The binder covers a mostly helical surface on an actinomycete protein containing an RNA polymerase sigma-70 region 2 domain. Acidic side chains line one helix, with histidines, arginines and small hydrophobic patches nearby. The binder is a nanobody that meets this surface mainly through its CDR3 loop.

Target sequence: MRGKDPGRLSARSNPTLKDRPMLMALAFRMVGSTHDAEDVVQETYARWYAMSPSARAGIKSATAWLVRVAGRICLDHLGSARVRREKYTGEWLP

Starting nanobody: QVQLVESGGGLVQAGGSLRLSCAASGRTSSLGAMGWFRQAPGKEREFVAAIRLSGGETYYADSVKGRFTISRDNAKNTVYLQMNSLKPEDTAVYYCAASLSSRLPVSGPSTYAYWGQGTQVTVSS

Backbone model:
């Protein structure tokens, strides 16, 4: 009977937070920067906890969901050539 | 932990102007960026504009450059989208979004953990 324990909110007690080191390793491998990897992981968990309780309850594996979301953020990071200001390319459009 | 509330949507004639507002509440001190996306019926959600909250740098989709301006109220966690020279193609639900990151790309919806409920903008010809 999980989820009925009323008072354990520490990082070690939260099942999804136990995945953080693996997510960091995945994100670092994809984006190559510790700072960017930290942002990926931070945003991944923010999205998890921003979901409604009913949406979270519908997810079969929290770990699989976290990996998929972190990967998607990494891919968007790697493929982001659309916004020239972010890249500081030196070319300025009117 | 962060709630976003859009306002300012409505019906406007082509060539007109509208200003959208997005008020952020909750744990807003950790936000790194805020932006606007839009979605027309049957289409994918697309990036419109974003602003970095620490440095104020702004970003625009090509389709709105020169017509739309994103800005923020320094005293509040509120961002605005001033939309000028509106076209029927601008008709969509406009969503405010916020990210904790000050460095991840702003044009991808995947980088935004927090989303508003959307406000309708309808531009009649």
């Amino acid at each position: 009977m999980r989820g009925k324990d009323p008072g354990r909110l520490s990082a070690r007690s939260n099942p999804t937070l136990k995945d953080r080191p693996m997510l960091m390793a995945l994100a670092f491998r994809m984006v190559g920067s510790t700072h960017d990897a930290e942002d990926v992981v931070q945003e991944t968990y923010a999205r998890w906890y921003a979901m409604s309780p009913s949406a979270r309850a519908g997810i079969k594996s929290a770990t699989a969901w976290l990996v998929r979301v972190a990967g998607r953020i990494c891919l968007d990071h790697l493929g982001s050539a659309r916004v020239r200001r972010e890249k500081y390319t030196g070319e300025w459009l009117p | 932990q962060v709630q976003l509330v859009e306002s300012g949507g409505g019906l406007v004639q082509a060539g007109g102007s509208l200003r959208l507002s997005c008020a952020a509440s909750g744990r807003t001190s950790s936000l790194g960026a805020m932006g606007w996306f839009r979605q027309a019926p049957g289409k994918e959600r697309e990036f419109v504009a974003a602003i970095r909250l620490s440095g104020g740098e702004t970003y625009y989709a090509d389709s709105v450059k020169g017509r739309f301006t994103i800005s923020r109220d320094n005293a509040k966690n509120t961002v605005y989208l001033q939309m000028n020279s509106l076209k029927p193609e601008d008709t969509a639900v406009y969503y405010c979004a916020a990210s904790l990151s000050s460095r991840l790309p702003v044009s991808g919806p995947s980088t935004y953990a927090y989303w508003g409920q959307g406000t309708q903008v309808t531009v009649s010809s």

Every structure and binding outcome here is predicted by computation, not measured. Numbering runs sequentially along each chain, without an antibody scheme. All changes lie in CDR3, and each design is compared with the reference, the best design so far.

## Threonine at 113

What does A113T do to the starting nanobody? Predicted affinity rises. Ala113 rests against the target's Ala46 and Arg47 and hydrogen-bonds to Glu43 through its backbone. Threonine keeps that seat and adds side-chain hydrogen bonding to Glu43, probably the source of the gain. The binder's Tyr112 also gains a backbone bond to Arg47, while its Tyr114 leaves the target's Ala50. This design becomes the reference.

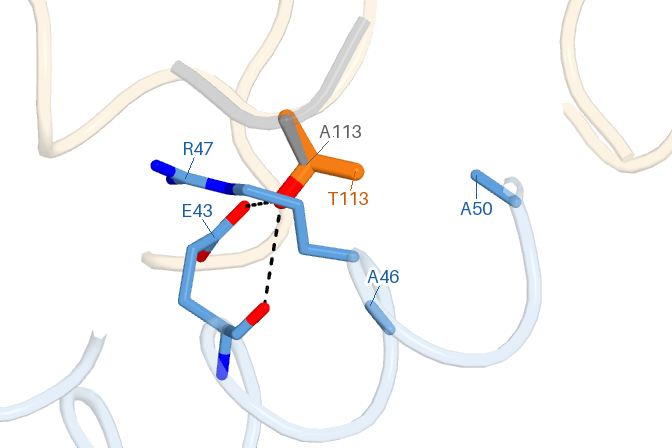
A113T beside target Glu43, Ala46, Arg47 and Ala50, with the old side chain gray, the new one orange and target residues blue. Here and below, any dashes link polar atoms that lie close in one sampled model; a bond that most other predictions lack is treated as absent in the text.

## Leucine at 112

Can the neighboring position take Y112L? Computed binding goes down sharply, and no reliable complex emerges. Tyr112 contributes a backbone hydrogen bond to the target's Arg47, which leucine could also make, so the contacts don't explain the loss. Perhaps the ring supports the loop's shape.

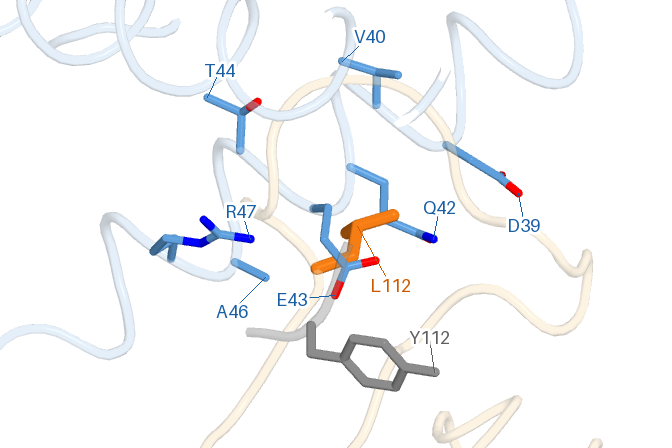
Y112L, overlaid on the reference pose, near target Glu43, Ala46 and Arg47.

## Positions 105 and 110

What happens when P105L accompanies S110E? Predicted affinity falls steeply, leaving the binding mode uncertain. In the reference, Pro105 lies against the target's His77 and Ser80, while Ser110 nestles by Ile73 and hydrogen-bonds to Arg47 and Asp76. Glutamate might repel Asp76, but neither change can be blamed individually.

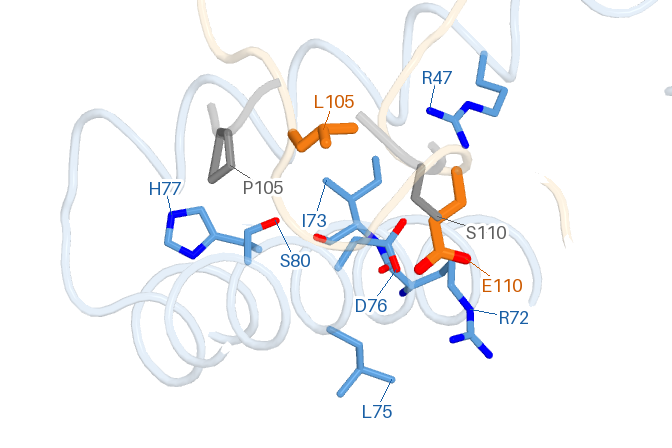
P105L and S110E, overlaid on the reference pose, near target Arg47, Asp76, His77 and Ser80.

## Tyrosine at 103

How does R103Y fare? It is computed to be strongly unfavorable, with no dependable placement of the nanobody. Arg103 forms a salt bridge with the target's Asp39 and a hydrogen bond to the backbone of His35. Neutral tyrosine cannot supply that charge pairing, which may matter in this version of the loop.

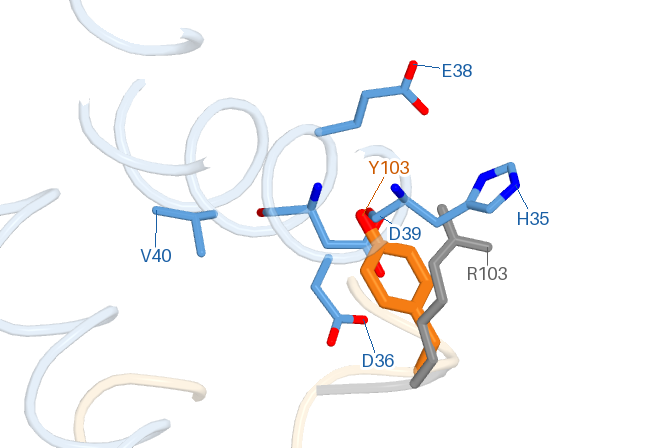
R103Y, overlaid on the reference pose, near target His35, Asp36 and Asp39.

## Positions 100 and 107

What comes of L100I with S107H? Computed binding goes down. Like leucine, Ile100 touches the target's Gln42 and Glu43 and bonds to Glu43 through its backbone. His107 retains serine's hydrogen bond to the target's Ser80 and also leans against it. These contacts offer no clear reason for the decline.

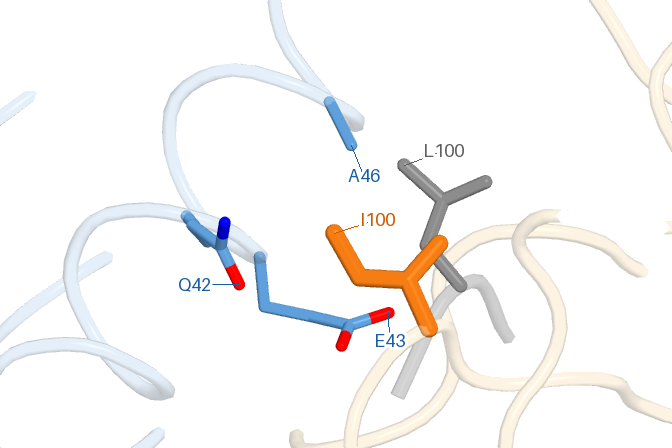
L100I beside target Gln42, Glu43 and Ala46.

## Isoleucine at 101

What is the effect of S101I? Predicted affinity falls a long way, and the complex cannot be modelled with confidence. Ser101 sits against the target's Asp39, hydrogen-bonding to it and, through the backbone, to Glu43. A bulky, branched side chain may not fit so close to the helix.

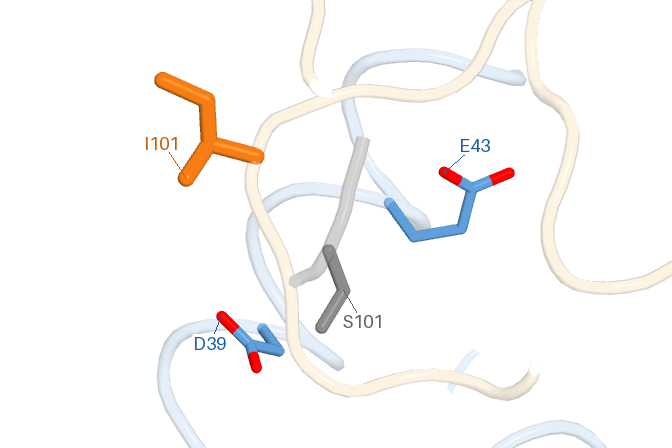
S101I beside target Asp39 and Glu43.

## Glycine at 110

And S110G, which removes a side chain altogether? The change is computed to be very unfavorable and yields no trustworthy pose. Ser110 fits against the target's Arg72, Ile73 and Asp76, with its hydroxyl bonded to Asp76. Glycine gives up that hydroxyl and adds flexibility, either of which could loosen the loop.

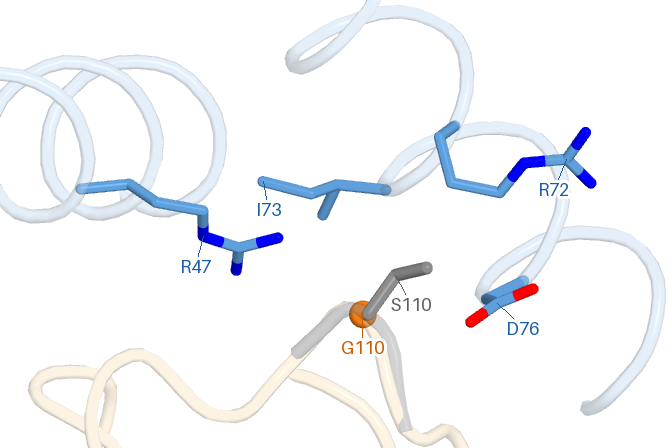
S110G, overlaid on the reference pose, near target Arg47, Arg72, Ile73 and Asp76.

## Positions 102 and 109

Where does S102R with P109A lead? Computed binding goes up, and both changes enter the reference. Position 102 only grazes the target's Asp39 before and after, while 109 goes from brushing Asp76 to brushing Arg47. The pose shifts, bringing the binder's Leu104 onto the target's His77 and off Asp36. Added positive charge near an acidic helix could help, as could releasing proline's constraint, but their effects cannot be separated.

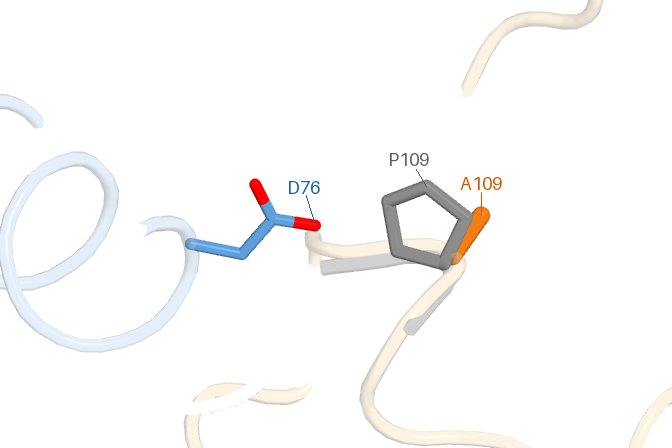
P109A beside target Asp76.

## Revisiting tyrosine at 103

How does R103Y behave in this altered loop? Predicted affinity falls. Tyr103 lies against the target's His35 and Asp39, with a backbone bond to Asp39 in place of the salt bridge. As the nanobody shifts, other backbone bonds form, but its Ser101 trades a hydrogen bond to Asp39 for one to Glu43, and its Ser110 leaves the target's Ile73. The exchange apparently does not pay here.

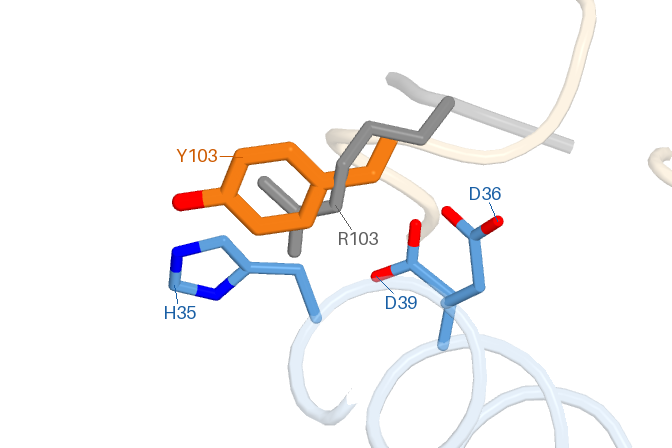
R103Y beside target His35, Asp36 and Asp39.

## Positions 100 and 103

What about L100V together with R103W? The pair is computed to be unfavorable. Val100 keeps leucine's contacts and also touches the target's Ala46. Trp103 behaves much like tyrosine, covering His35 and Asp39 without a salt bridge, and the binder's Ser101 again switches partners. That resemblance suggests a shared cause, though valine may contribute.

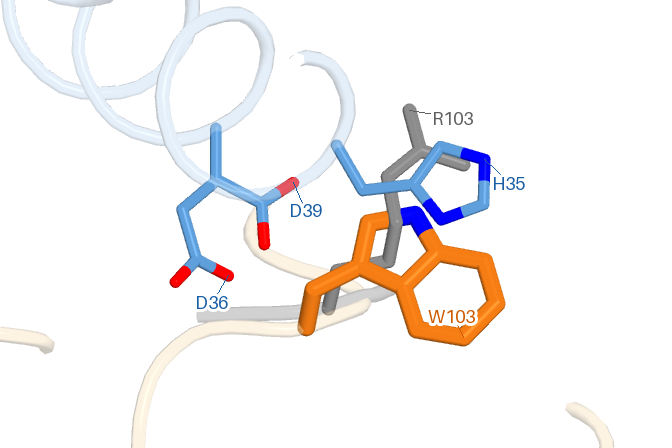
R103W beside target His35, Asp36 and Asp39.

## Alanine at 105

What does P105A do? Computed binding goes up, making this the new reference. Alanine retains proline's contact with the target's His77 and Ser80 and adds a backbone hydrogen bond to His77. Unlike proline, it has an amide hydrogen to donate, a plausible explanation. The pose also adjusts, letting the binder's Ser107 bond to Ser80 and its Leu104 reach Asp36.

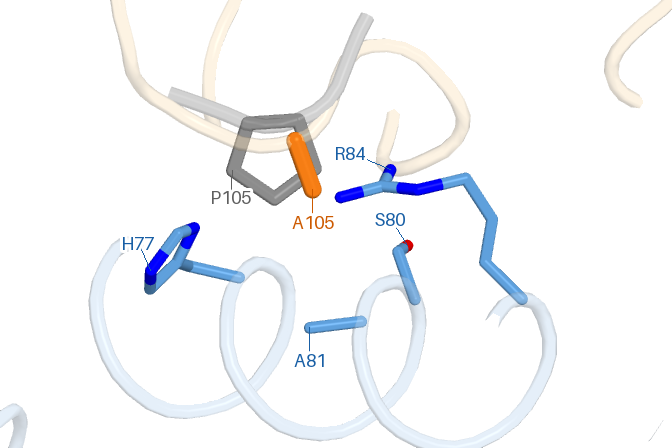
P105A beside target His77, Ser80, Ala81 and Arg84.

## Positions 100 and 113

What follows from L100D combined with T113A? Predicted affinity falls sharply. Asp100 keeps the backbone bond to the target's Glu43, but loses leucine's packing and puts a negative charge beside that glutamate. Ala113 gives up threonine's side-chain bond to Glu43 and its contact with Arg47. Both changes plausibly hurt.

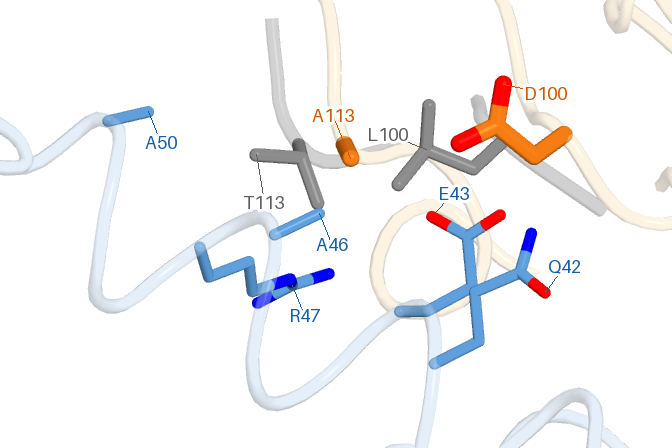
L100D and T113A near target Gln42, Glu43, Ala46 and Arg47.

## Positions 101 and 103

How does S101A work out alongside R103Y? Predicted affinity rises, and the reference takes both changes. Ala101 loses serine's hydrogen bond to the target's Asp39 but stays against it, while Tyr103 covers His35 and Asp39 without arginine's salt bridge. The backbones of binder residues 102 to 104 now bond to Asp39, and that of Leu100 to Gln42.

Why should tyrosine suit the loop now? Removing the serine hydroxyl may let Asp39 settle against the backbone. However, Ala105 has also arrived since tyrosine was last tried, and S101A is never tested alone, so the credit is uncertain.

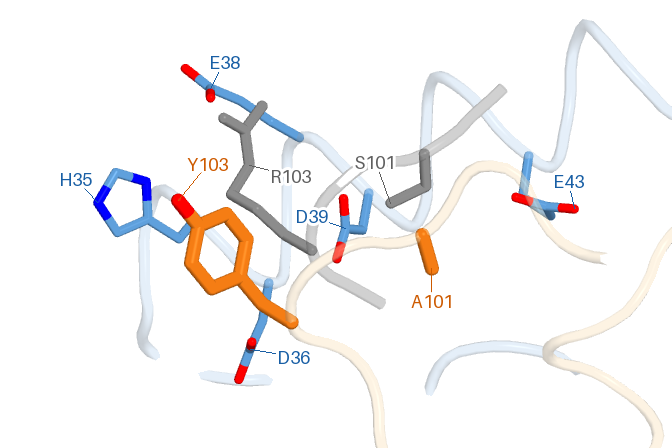
S101A and R103Y near target His35, Asp39 and Glu43.

## Alanine at 113

What does T113A do by itself? Computed binding goes down steeply. Alanine still touches the target's Ala46 and Arg47 and keeps the backbone bond to Glu43, but threonine's side-chain hydrogen bonds to Glu43 and Arg47 disappear and the pose shifts. This single change points to the hydroxyl as an anchor.

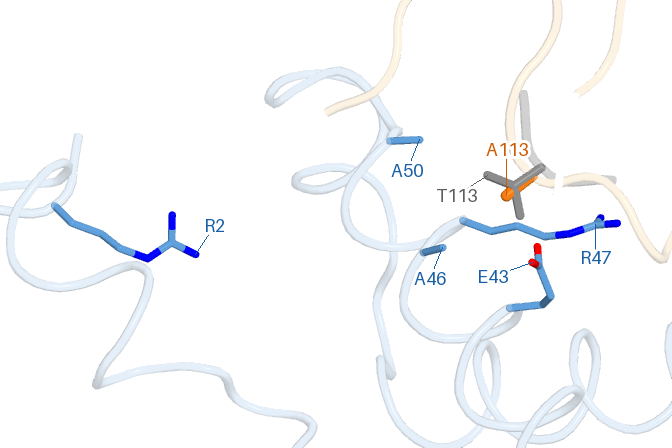
T113A beside target Glu43, Ala46 and Arg47.

## Isoleucine at 111

How does the loop respond to T111I? Predicted affinity is essentially unchanged, so the reference keeps threonine. Either side chain only skims the target around Glu43 and Arg47, which probably explains the tolerance. The binder's Leu100 loses its backbone bond to Gln42 at no evident cost.

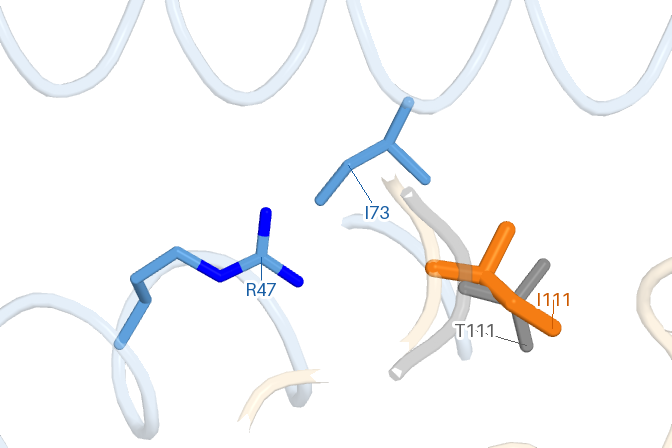
T111I beside target Arg47 and Ile73.

## Valine at 105

What does A105V bring? Computed binding holds about level, and alanine stays. Valine preserves the backbone bond to the target's His77 and extends packing from Ser80 to His77, Ala81 and Lys87. The extra contact brings no clear benefit, suggesting that the backbone matters more here.

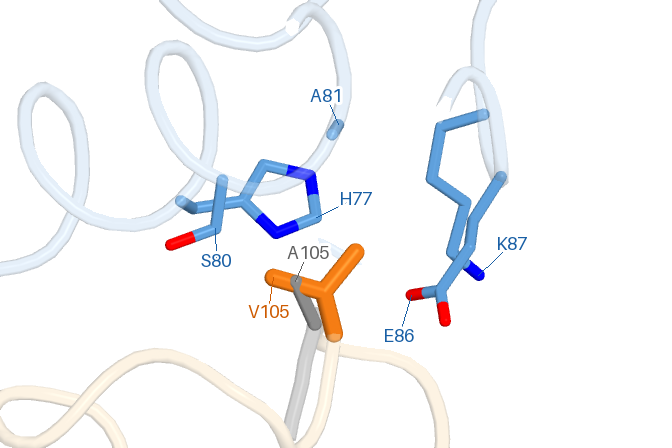
A105V beside target His77, Ser80, Ala81 and Lys87.

## What this target wants

The best design carries S101A, S102R, R103Y, P105A, P109A and A113T. Its modelled interface is confident, and its predicted binding is far better than the starting nanobody's.

Final nanobody: QVQLVESGGGLVQAGGSLRLSCAASGRTSSLGAMGWFRQAPGKEREFVAAIRLSGGETYYADSVKGRFTISRDNAKNTVYLQMNSLKPEDTAVYYCAASLARYLAVSGASTYTYWGQGTQVTVSS

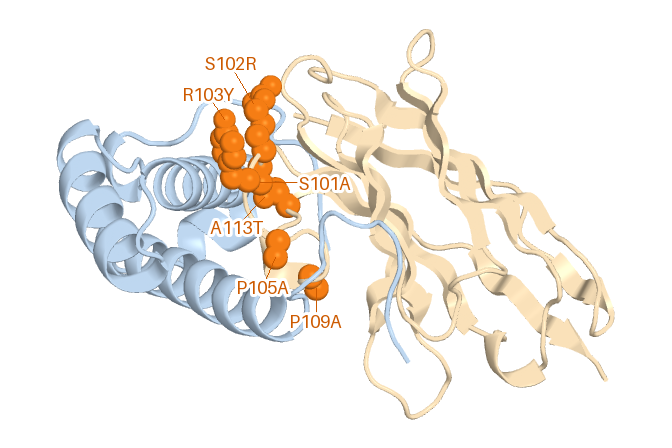
The final complex, with the target pale blue, the binder pale orange and side chains that differ from the start as orange spheres.

The predictions favor a CDR3 whose backbone, from 100 to 104, hydrogen-bonds to the target's Asp39, Gln42 and Glu43. Small hydroxyl-bearing side chains anchor the rest: the binder's Thr113 at Glu43 and Arg47, and its Ser110 at Asp76.

They also favor leucine at 100, a small residue at 101, tyrosine at 112, and alanine or valine over proline at 105. Arg102 and Ala109 are supported only as a pair. Position 103 depends on context, with arginine preferred in the loops containing Ser101 and tyrosine favored alongside Ala101 and Ala105. Position 111 accepts threonine or isoleucine.

The computed results argue against bulk at 101, leucine at 112 and removing the hydroxyl at 110 or 113. Acidic side chains facing the target's Glu43 or Asp76 also look best avoided, though they are tested only alongside other changes.